User: How does this nanobody sit on its target, the bacterial peptide chaperone PqqD?

Target: MTTPHATPQAIPRLRRGVRCAYDRTRDTDVVLFPEGVLLLNPTASAVLDACDGATSIAAITHTLATEFHGVQATDILDLLTRLAARRVVDLD

Starting binder: EVQLVESGGGLVQPGGSLTLSCAASGFTISSNDMAWYRQAPGKKRELVAGIDIGGGALYMDSVKGRFTISRDNAKNSVYLQMNSLRAEDTAVYYCATNLRASLILWIEDEFDLWGQGTLVTVSS

Here is the predicted structure of the unmutated complex.
Amino acid sequence: MTTPHATPQAIPRLRRGVRCAYDRTRDTDVVLFPEGVLLLNPTASAVLDACDGATSIAAITHTLATEFHGVQATDILDLLTRLAARRVVDLD
Amino acid sequence: EVQLVESGGGLVQPGGSLTLSCAASGFTISSNDMAWYRQAPGKKRELVAGIDIGGGALYMDSVKGRFTISRDNAKNSVYLQMNSLRAEDTAVYYCATNLRASLILWIEDEFDLWGQGTLVTVSS
């Protein structure tokens, strides 16, 4: 089964057993999931914070593009596609 | 041409210090997260340190307190100051970034531009 590709209409949410945390040892945000730990840059962390199962990627993109200059819709779609492939998020 | 070029590697005794440089050309590093990776013989390439566009640094546990990553946007370069070197730090050190996205995870397959590497050997 192929990995879902993110579309602007998808409504992402963290998969079961996934949560975001701050790692004081590494002084960075992380995502914890059953396969392990991913270290996040600040923009990726903000995207995951917005994955609440109620907000479309288009809406997330609009909000983050106004806060993080230089971030484009394709960047967010690509990130969420990669996170879905890693079983961190579900795309609906 | 778009590239990253590492320099500063060499042979050093345990407890010694070395400064690695990574010079970028064909793009400006001010908009890119930058990372140092290393690969010891027979091992997987591993993250050593990263620095985000805001200057926030992260370090793997094995090097924290001994290594310092920094950037100099005016010189379009990233540095890795390595102190208190140990034999286990022997590796080829690579500088890396992602040219297409400011939204990266700190994992190897997120990086699409790599330097050629510079060898650090820690041996008596």

Expert: Mainly through its CDR3 loop, which lies against target residues 38–43 and the helix spanning 75–86. CDR1, CDR2 and the framework add contacts. Numbering is sequential along each chain, not an antibody scheme. All structures and outcomes here are computed predictions and may not reflect real binding.

User: In CDR3, Ile107 touches target Leu38 and Arg86. Is Ile107Glu predicted to bind more strongly?

Expert: Yes, predicted binding improves, making this the current lead. Glu107 keeps the Leu38 contact, while binder Leu105 now meets Arg86. A negative charge near that arginine plausibly helps.

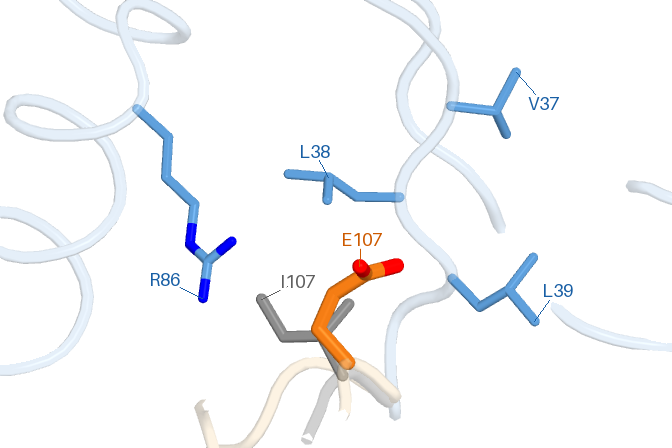
Ile107Glu beside target Leu38 and Arg86, with the old side chain gray, the new orange and target residues blue. Only one of the repeated predictions is pictured each time, with dashes for its possible hydrogen bonds; the text follows the consensus of the predictions, so the two can differ.

User: CDR1's Asp33 hydrogen-bonds to target Asn41, and CDR3's Leu103 nestles against target Thr43, Asp75, Ile76 and Leu79. Does Asp33Leu with Leu103Tyr enhance modelled binding?

Expert: No, it reduces modelled binding, and no reliable pose emerges. Removing a polar partner or crowding the helices could each be responsible.

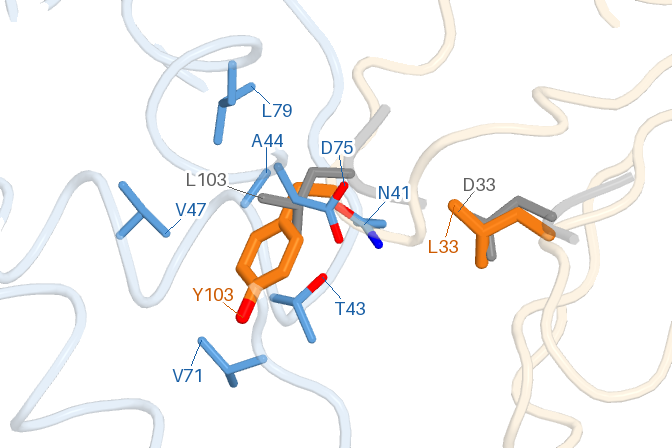
Asp33Leu and Leu103Tyr with target Asn41, Thr43, Asp75 and Leu79.

User: CDR2's Tyr59 grazes target Thr25 and Arg26. My colleague expects Tyr59Glu to bind more poorly. Do you agree?

Expert: Yes, it is predicted to be weaker. Glu59 makes no lasting contact. Other contacts appear, including binder Leu58 with target Arg26, so the decline has no clear explanation.

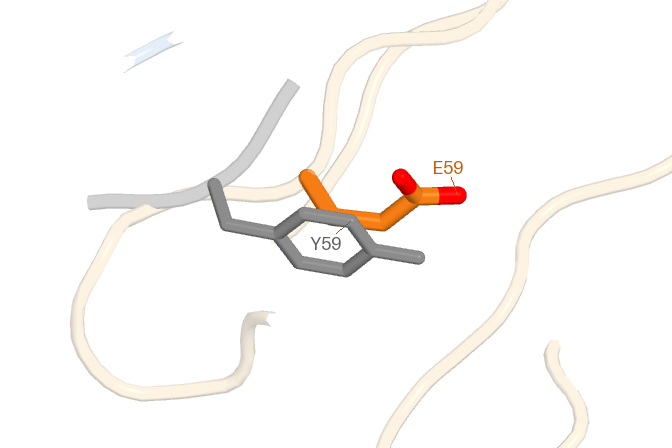
Tyr59Glu, with no target residue close enough to draw.

User: In CDR3, Ala101 brushes target Asp78 and Arg82, while Trp106 lies along target Leu39, Leu40 and Asn41, pairing backbones with Leu39. Summarise the consequence of Ala101Arg with Trp106Ile.

Expert: Greatly reduced predicted binding, with no dependable pose. Losing the broad ring or placing a positive charge near target Arg82 might explain it.

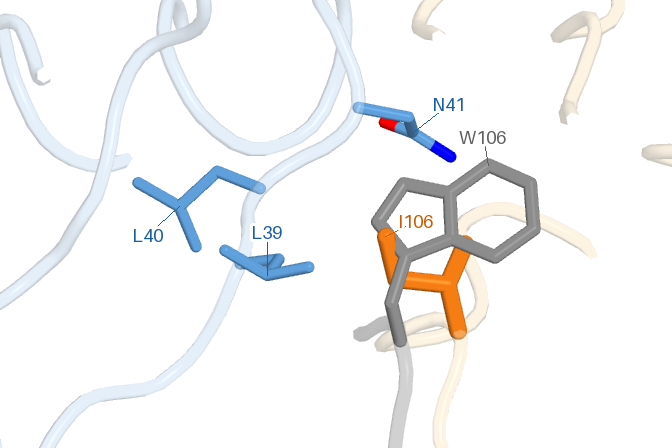
Trp106Ile beside target Leu39, Leu40 and Asn41.

User: Binder Leu103 sits against the target helices, and Ile104 skims target Asn41, Ala44 and Arg82. Is Leu103His with Ile104Leu likely to hurt?

Expert: Yes, it is expected to hurt, and the placement becomes uncertain. Polar histidine may suit that partly hydrophobic site poorly, though the two effects cannot be separated.

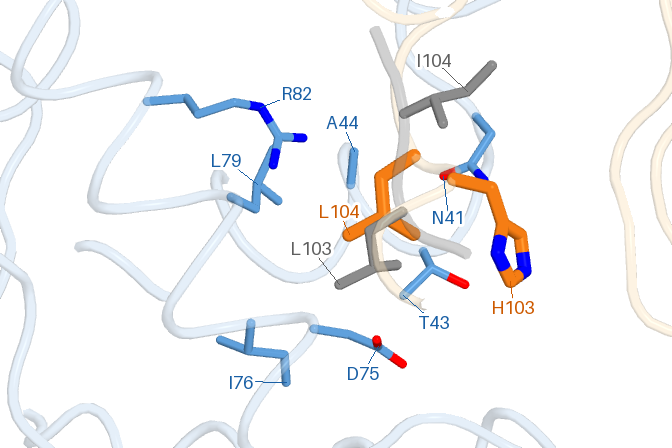
Leu103His and Ile104Leu among target Asn41, Thr43, Leu79 and Arg82.

User: Binder Trp106 covers target residues 39–41. Is Trp106Tyr a stronger predicted binder than the current lead?

Expert: No, it is modelled as weaker, without a settled pose. A smaller aromatic ring apparently cannot replace tryptophan here.

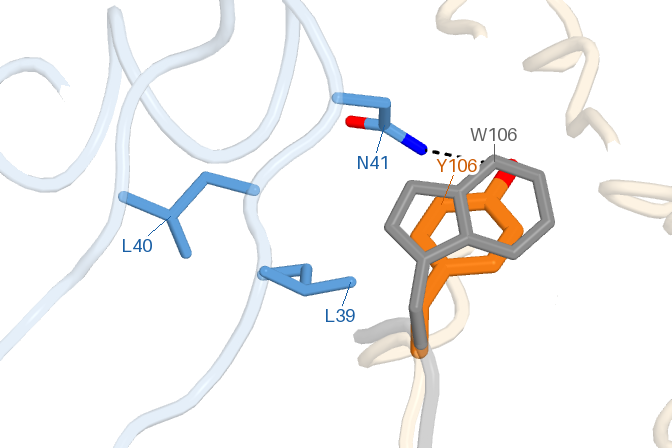
Trp106Tyr beside target Leu39, Leu40 and Asn41.

User: Besides its side-chain contacts, binder Leu103 hydrogen-bonds through its backbone to target Arg82. Is Leu103Ile predicted to bind more strongly?

Expert: Yes, predicted binding strengthens, and Ile103 joins Glu107 in the current lead. It keeps leucine's contacts and adds target Ala44. Branching closer to the backbone seems to fit this site better.

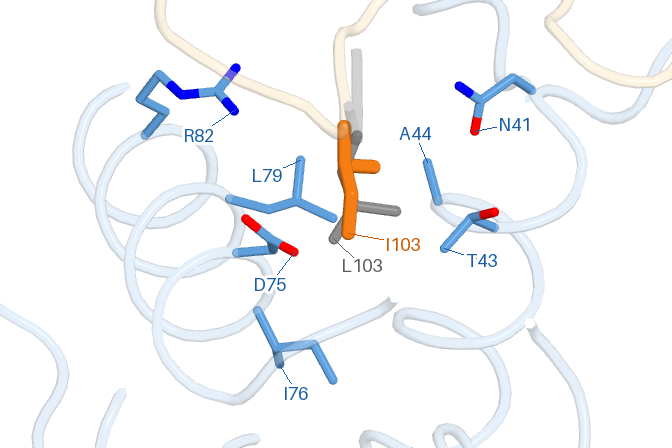
Leu103Ile among target Thr43, Ala44, Asp75, Ile76 and Leu79.

User: Binder Ile104 only lightly touches target Asn41, Ala44 and Arg82. Does Ile104Pro enhance computed binding?

Expert: No, computed binding falls sharply, leaving no trustworthy pose. Proline restricts the backbone and lacks an amide hydrogen, so it may disrupt the loop even where the side chain does little.

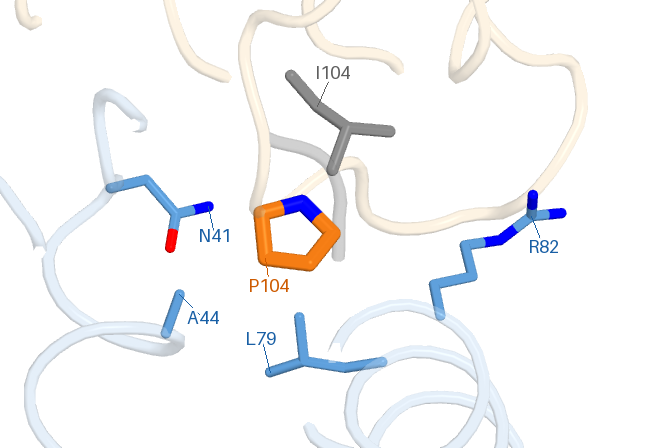
Ile104Pro near target Asn41, Ala44 and Arg82.

User: CDR2's Leu58 rests on target Thr28 and Leu39. My colleague expects Leu58Tyr to bind more poorly. What is your opinion?

Expert: The prediction agrees, by a wide margin. Tyr58 keeps both contacts and adds target Arg26, and binder Ile104 gains a backbone bond to target Asn41, but binder Asp61 leaves target Thr25. The ring may displace the neighbouring framework, though the contacts hardly explain so large a drop.

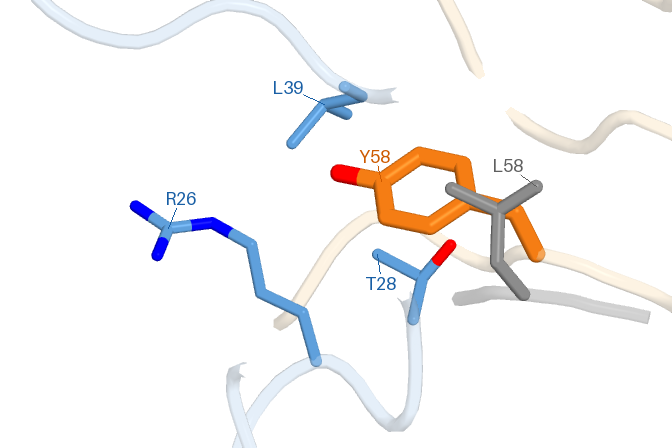
Leu58Tyr against target Arg26, Thr28 and Leu39.

User: With Ile103 in place, binder Trp106 still lies along target residues 39–41. Summarise the consequence of Trp106Tyr in this setting.

Expert: Much weaker predicted binding. Tyr106 touches target Leu39 and Asn41 but loses Leu40 and the backbone bond to Leu39. Binder Lys64 also loses its bond to target Thr25. Tryptophan's larger ring probably helps hold the backbones together.

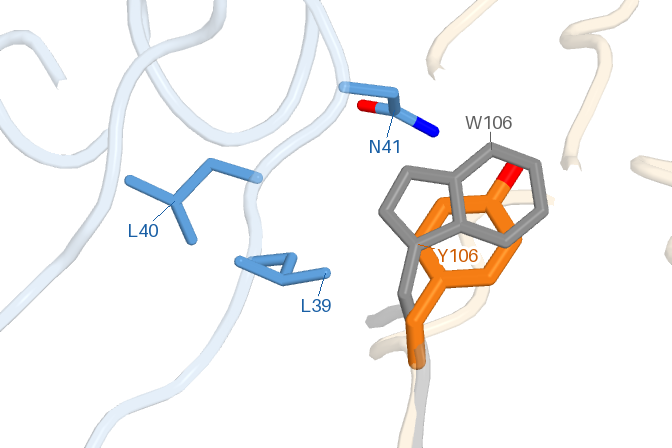
Trp106Tyr alongside target Leu39, Leu40 and Asn41.

User: CDR2's Ala57 has no consistent target contact. Could you tell me whether Ala57Thr is likely to hurt?

Expert: No, it is predicted to help, and the current lead takes it on. Thr57 makes no stable contact either, so the interface does not explain the gain.

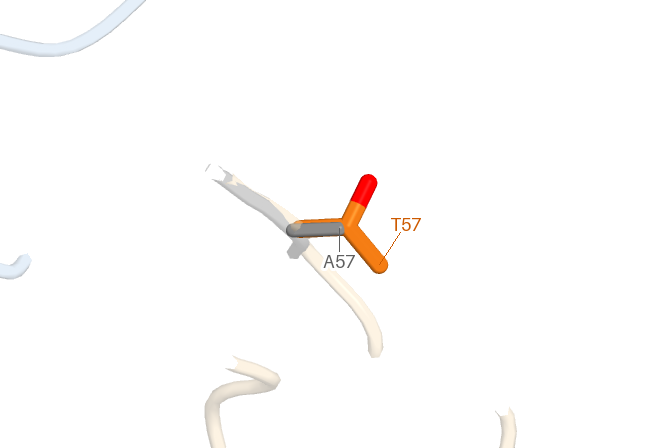
Ala57Thr, with no target residue near enough to show.

User: In the current lead, Glu107 touches target Leu38 and Arg86. Is Glu107Tyr a stronger predicted binder?

Expert: No, it is predicted to be far weaker and cannot be placed reliably. Added bulk and lost charge near Arg86 are both plausible causes.

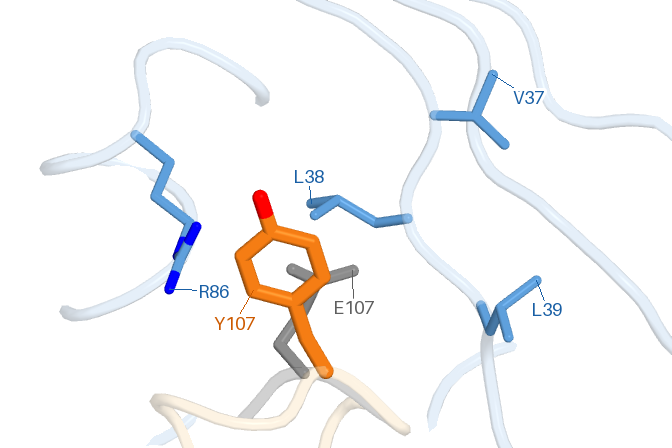
Glu107Tyr beside target Leu38 and Arg86.

User: In CDR3, Leu99 has no persistent target contact, while Ser102 touches and hydrogen-bonds to target Asp75. Is Leu99Val with Ser102Asn predicted to bind more strongly?

Expert: Yes, modelled binding is stronger, and both mutations enter the current lead. Asn102 keeps serine's contacts and Val99 gains none. Better hydrogen-bond geometry or loop shape is possible, but neither mutation can be credited alone.

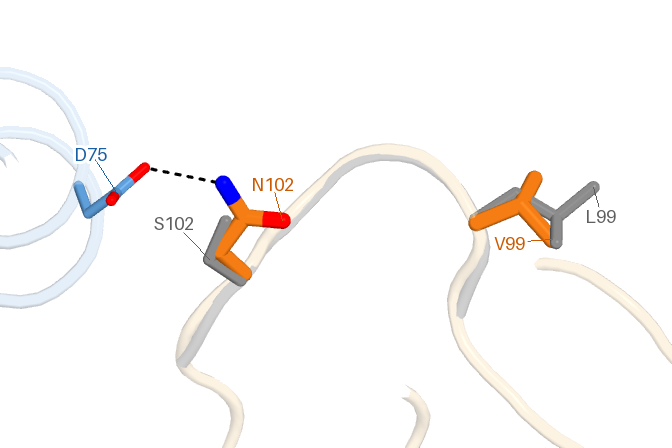
Leu99Val and Ser102Asn with target Asp75.

User: CDR3's Asp109 forms a salt bridge with target Arg86. Does Asp109Tyr enhance predicted binding?

Expert: No, it greatly reduces predicted binding. Tyr109 finds no steady partner, the binder shifts, and links from binder Lys64 to target Asp27 and binder Asn102 to target Asp75 lose their salt bridge and hydrogen bond, respectively. The charge pair with Arg86 probably anchors the orientation.

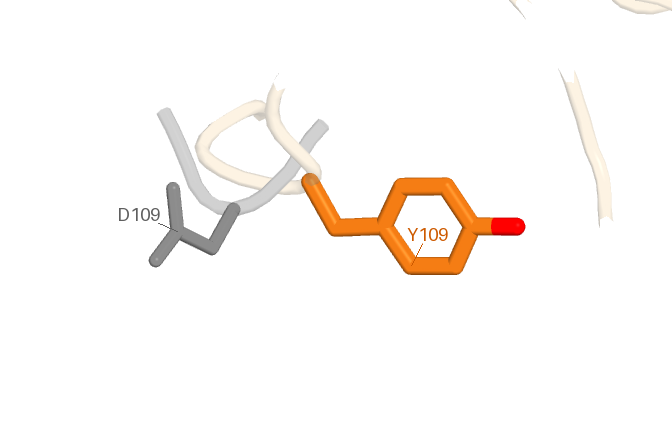
Asp109Tyr, with the old binder laid onto the new pose and no target residue close enough to draw.

User: Binder Ile103 now contacts target Thr43, Ala44, Asp75 and Leu79. Is Ile103Val weaker, as my colleague predicts?

Expert: Yes, it is computed to be much weaker. Val103 keeps the other contacts but loses Leu79, suggesting that isoleucine's extra carbon helps fill the site.

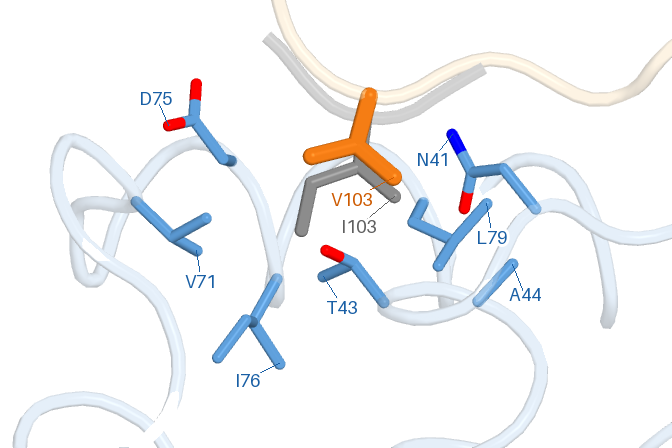
Ile103Val among target Thr43, Ala44, Asp75 and Leu79.

User: Binder Asn102 hydrogen-bonds to target Asp75, and binder Glu107 touches target Leu38. Summarise the consequence of Asn102Pro with Glu107Thr.

Expert: Sharply reduced modelled binding. Both positions still touch their partners, but the Asp75 hydrogen bond disappears, as does binder Ile104's backbone bond to target Asn41. Proline's constraints, the lost charge, or both could be responsible.

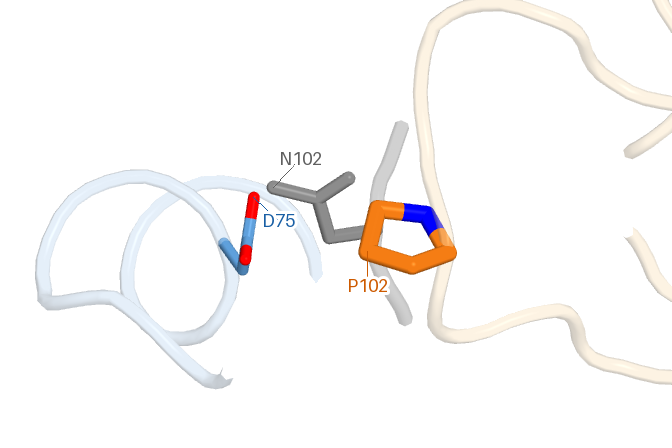
Asn102Pro beside target Asp75.

User: CDR3's Leu105 leans on target Leu79, Leu83 and Arg86. Is Leu105Asn likely to hurt?

Expert: Yes, it is expected to hurt badly. Asn105 trades that helix for target Leu38, the binder moves, and its Asp33 loses the bond to target Asn41. A polar amide presumably matches the leucine patch poorly.

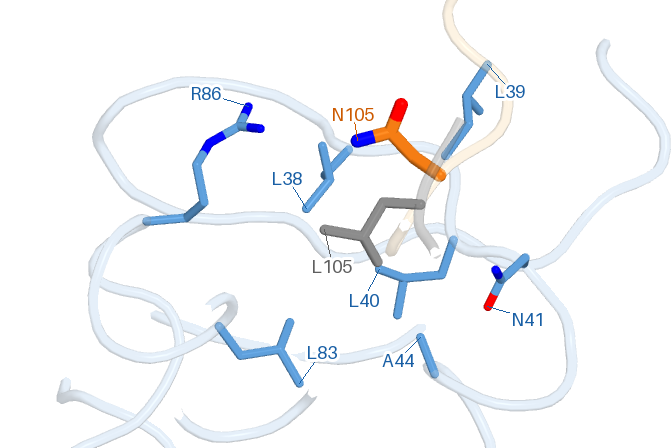
Leu105Asn among target Leu38, Leu83 and Arg86.

User: CDR2's Asp52 touches target Pro42, and binder Trp106 covers target residues 39–41. Is Asp52Leu with Trp106Tyr a stronger predicted binder?

Expert: No, it is modelled as far weaker, with no convincing pose. Trp106Tyr alone is unfavorable in earlier leads, so it probably contributes. The role of Asp52Leu is unresolved.

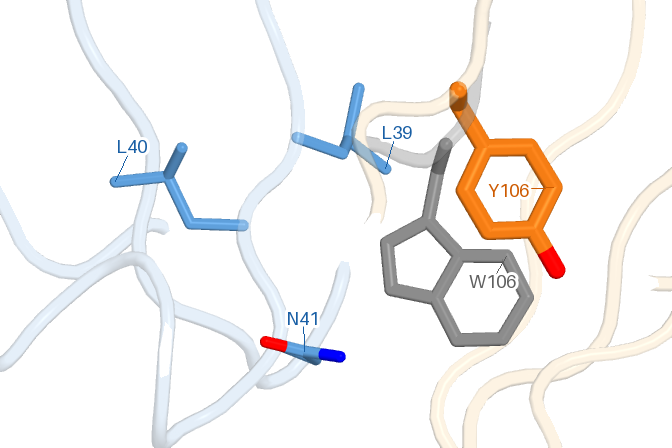
Trp106Tyr next to target Leu39, Leu40 and Asn41.

User: Binder Ile103 spans target Thr43, Ala44, Asp75 and Leu79. Is Ile103Ala predicted to bind more strongly?

Expert: No, predicted binding is far weaker. Ala103 keeps the others but loses Ala44, while binder Asn102 and Ile104 form new backbone bonds with target Asn41. These apparently cannot compensate for an underfilled site.

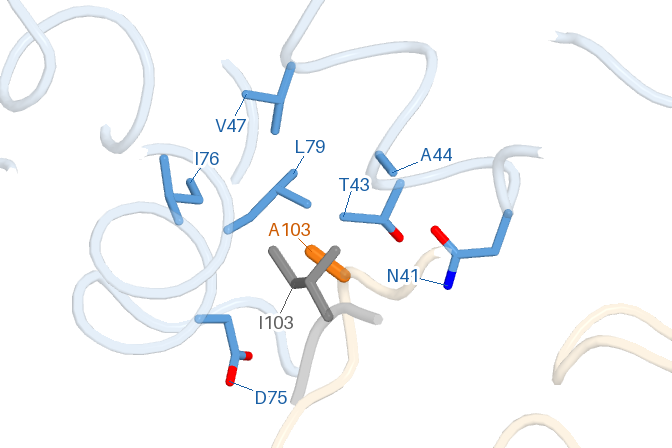
Ile103Ala among target Thr43, Ala44, Asp75 and Leu79.

User: Which design comes out best overall?

Expert: The one carrying Ala57Thr, Leu99Val, Ser102Asn, Leu103Ile and Ile107Glu. It is predicted to bind far better than the start, with a confidently modelled interface.

Final binder: EVQLVESGGGLVQPGGSLTLSCAASGFTISSNDMAWYRQAPGKKRELVAGIDIGGGTLYMDSVKGRFTISRDNAKNSVYLQMNSLRAEDTAVYYCATNVRANIILWEEDEFDLWGQGTLVTVSS

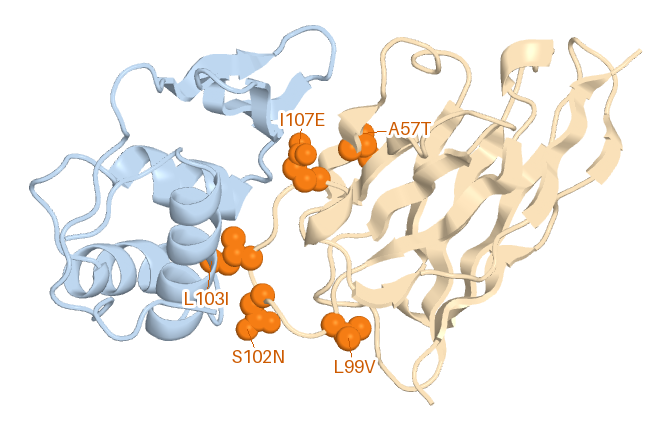
The final complex, with the target pale blue, the binder pale orange and side chains that differ from the start as orange spheres.

User: What does this target want from a binder?

Expert: The predictions favor a CDR3 with a hydrophobic centre and an acidic edge. Ile103 fits between the target helices, Leu105 covers target Leu79 and Leu83, and Trp106 pairs backbones with target Leu39. Binder Asp109 and Glu110 form salt bridges to target Arg86, with Glu110 also reaching Arg82, and glutamate is favored at nearby position 107. A hydrogen-bond donor at binder position 102 appears to suit target Asp75, while binder Asp33, Leu58 and Lys64 support the rim.

The predictions argue against shrinking Ile103 or Trp106, making Leu105 polar, putting proline at 104, or placing tyrosine at 58, 107 or 109.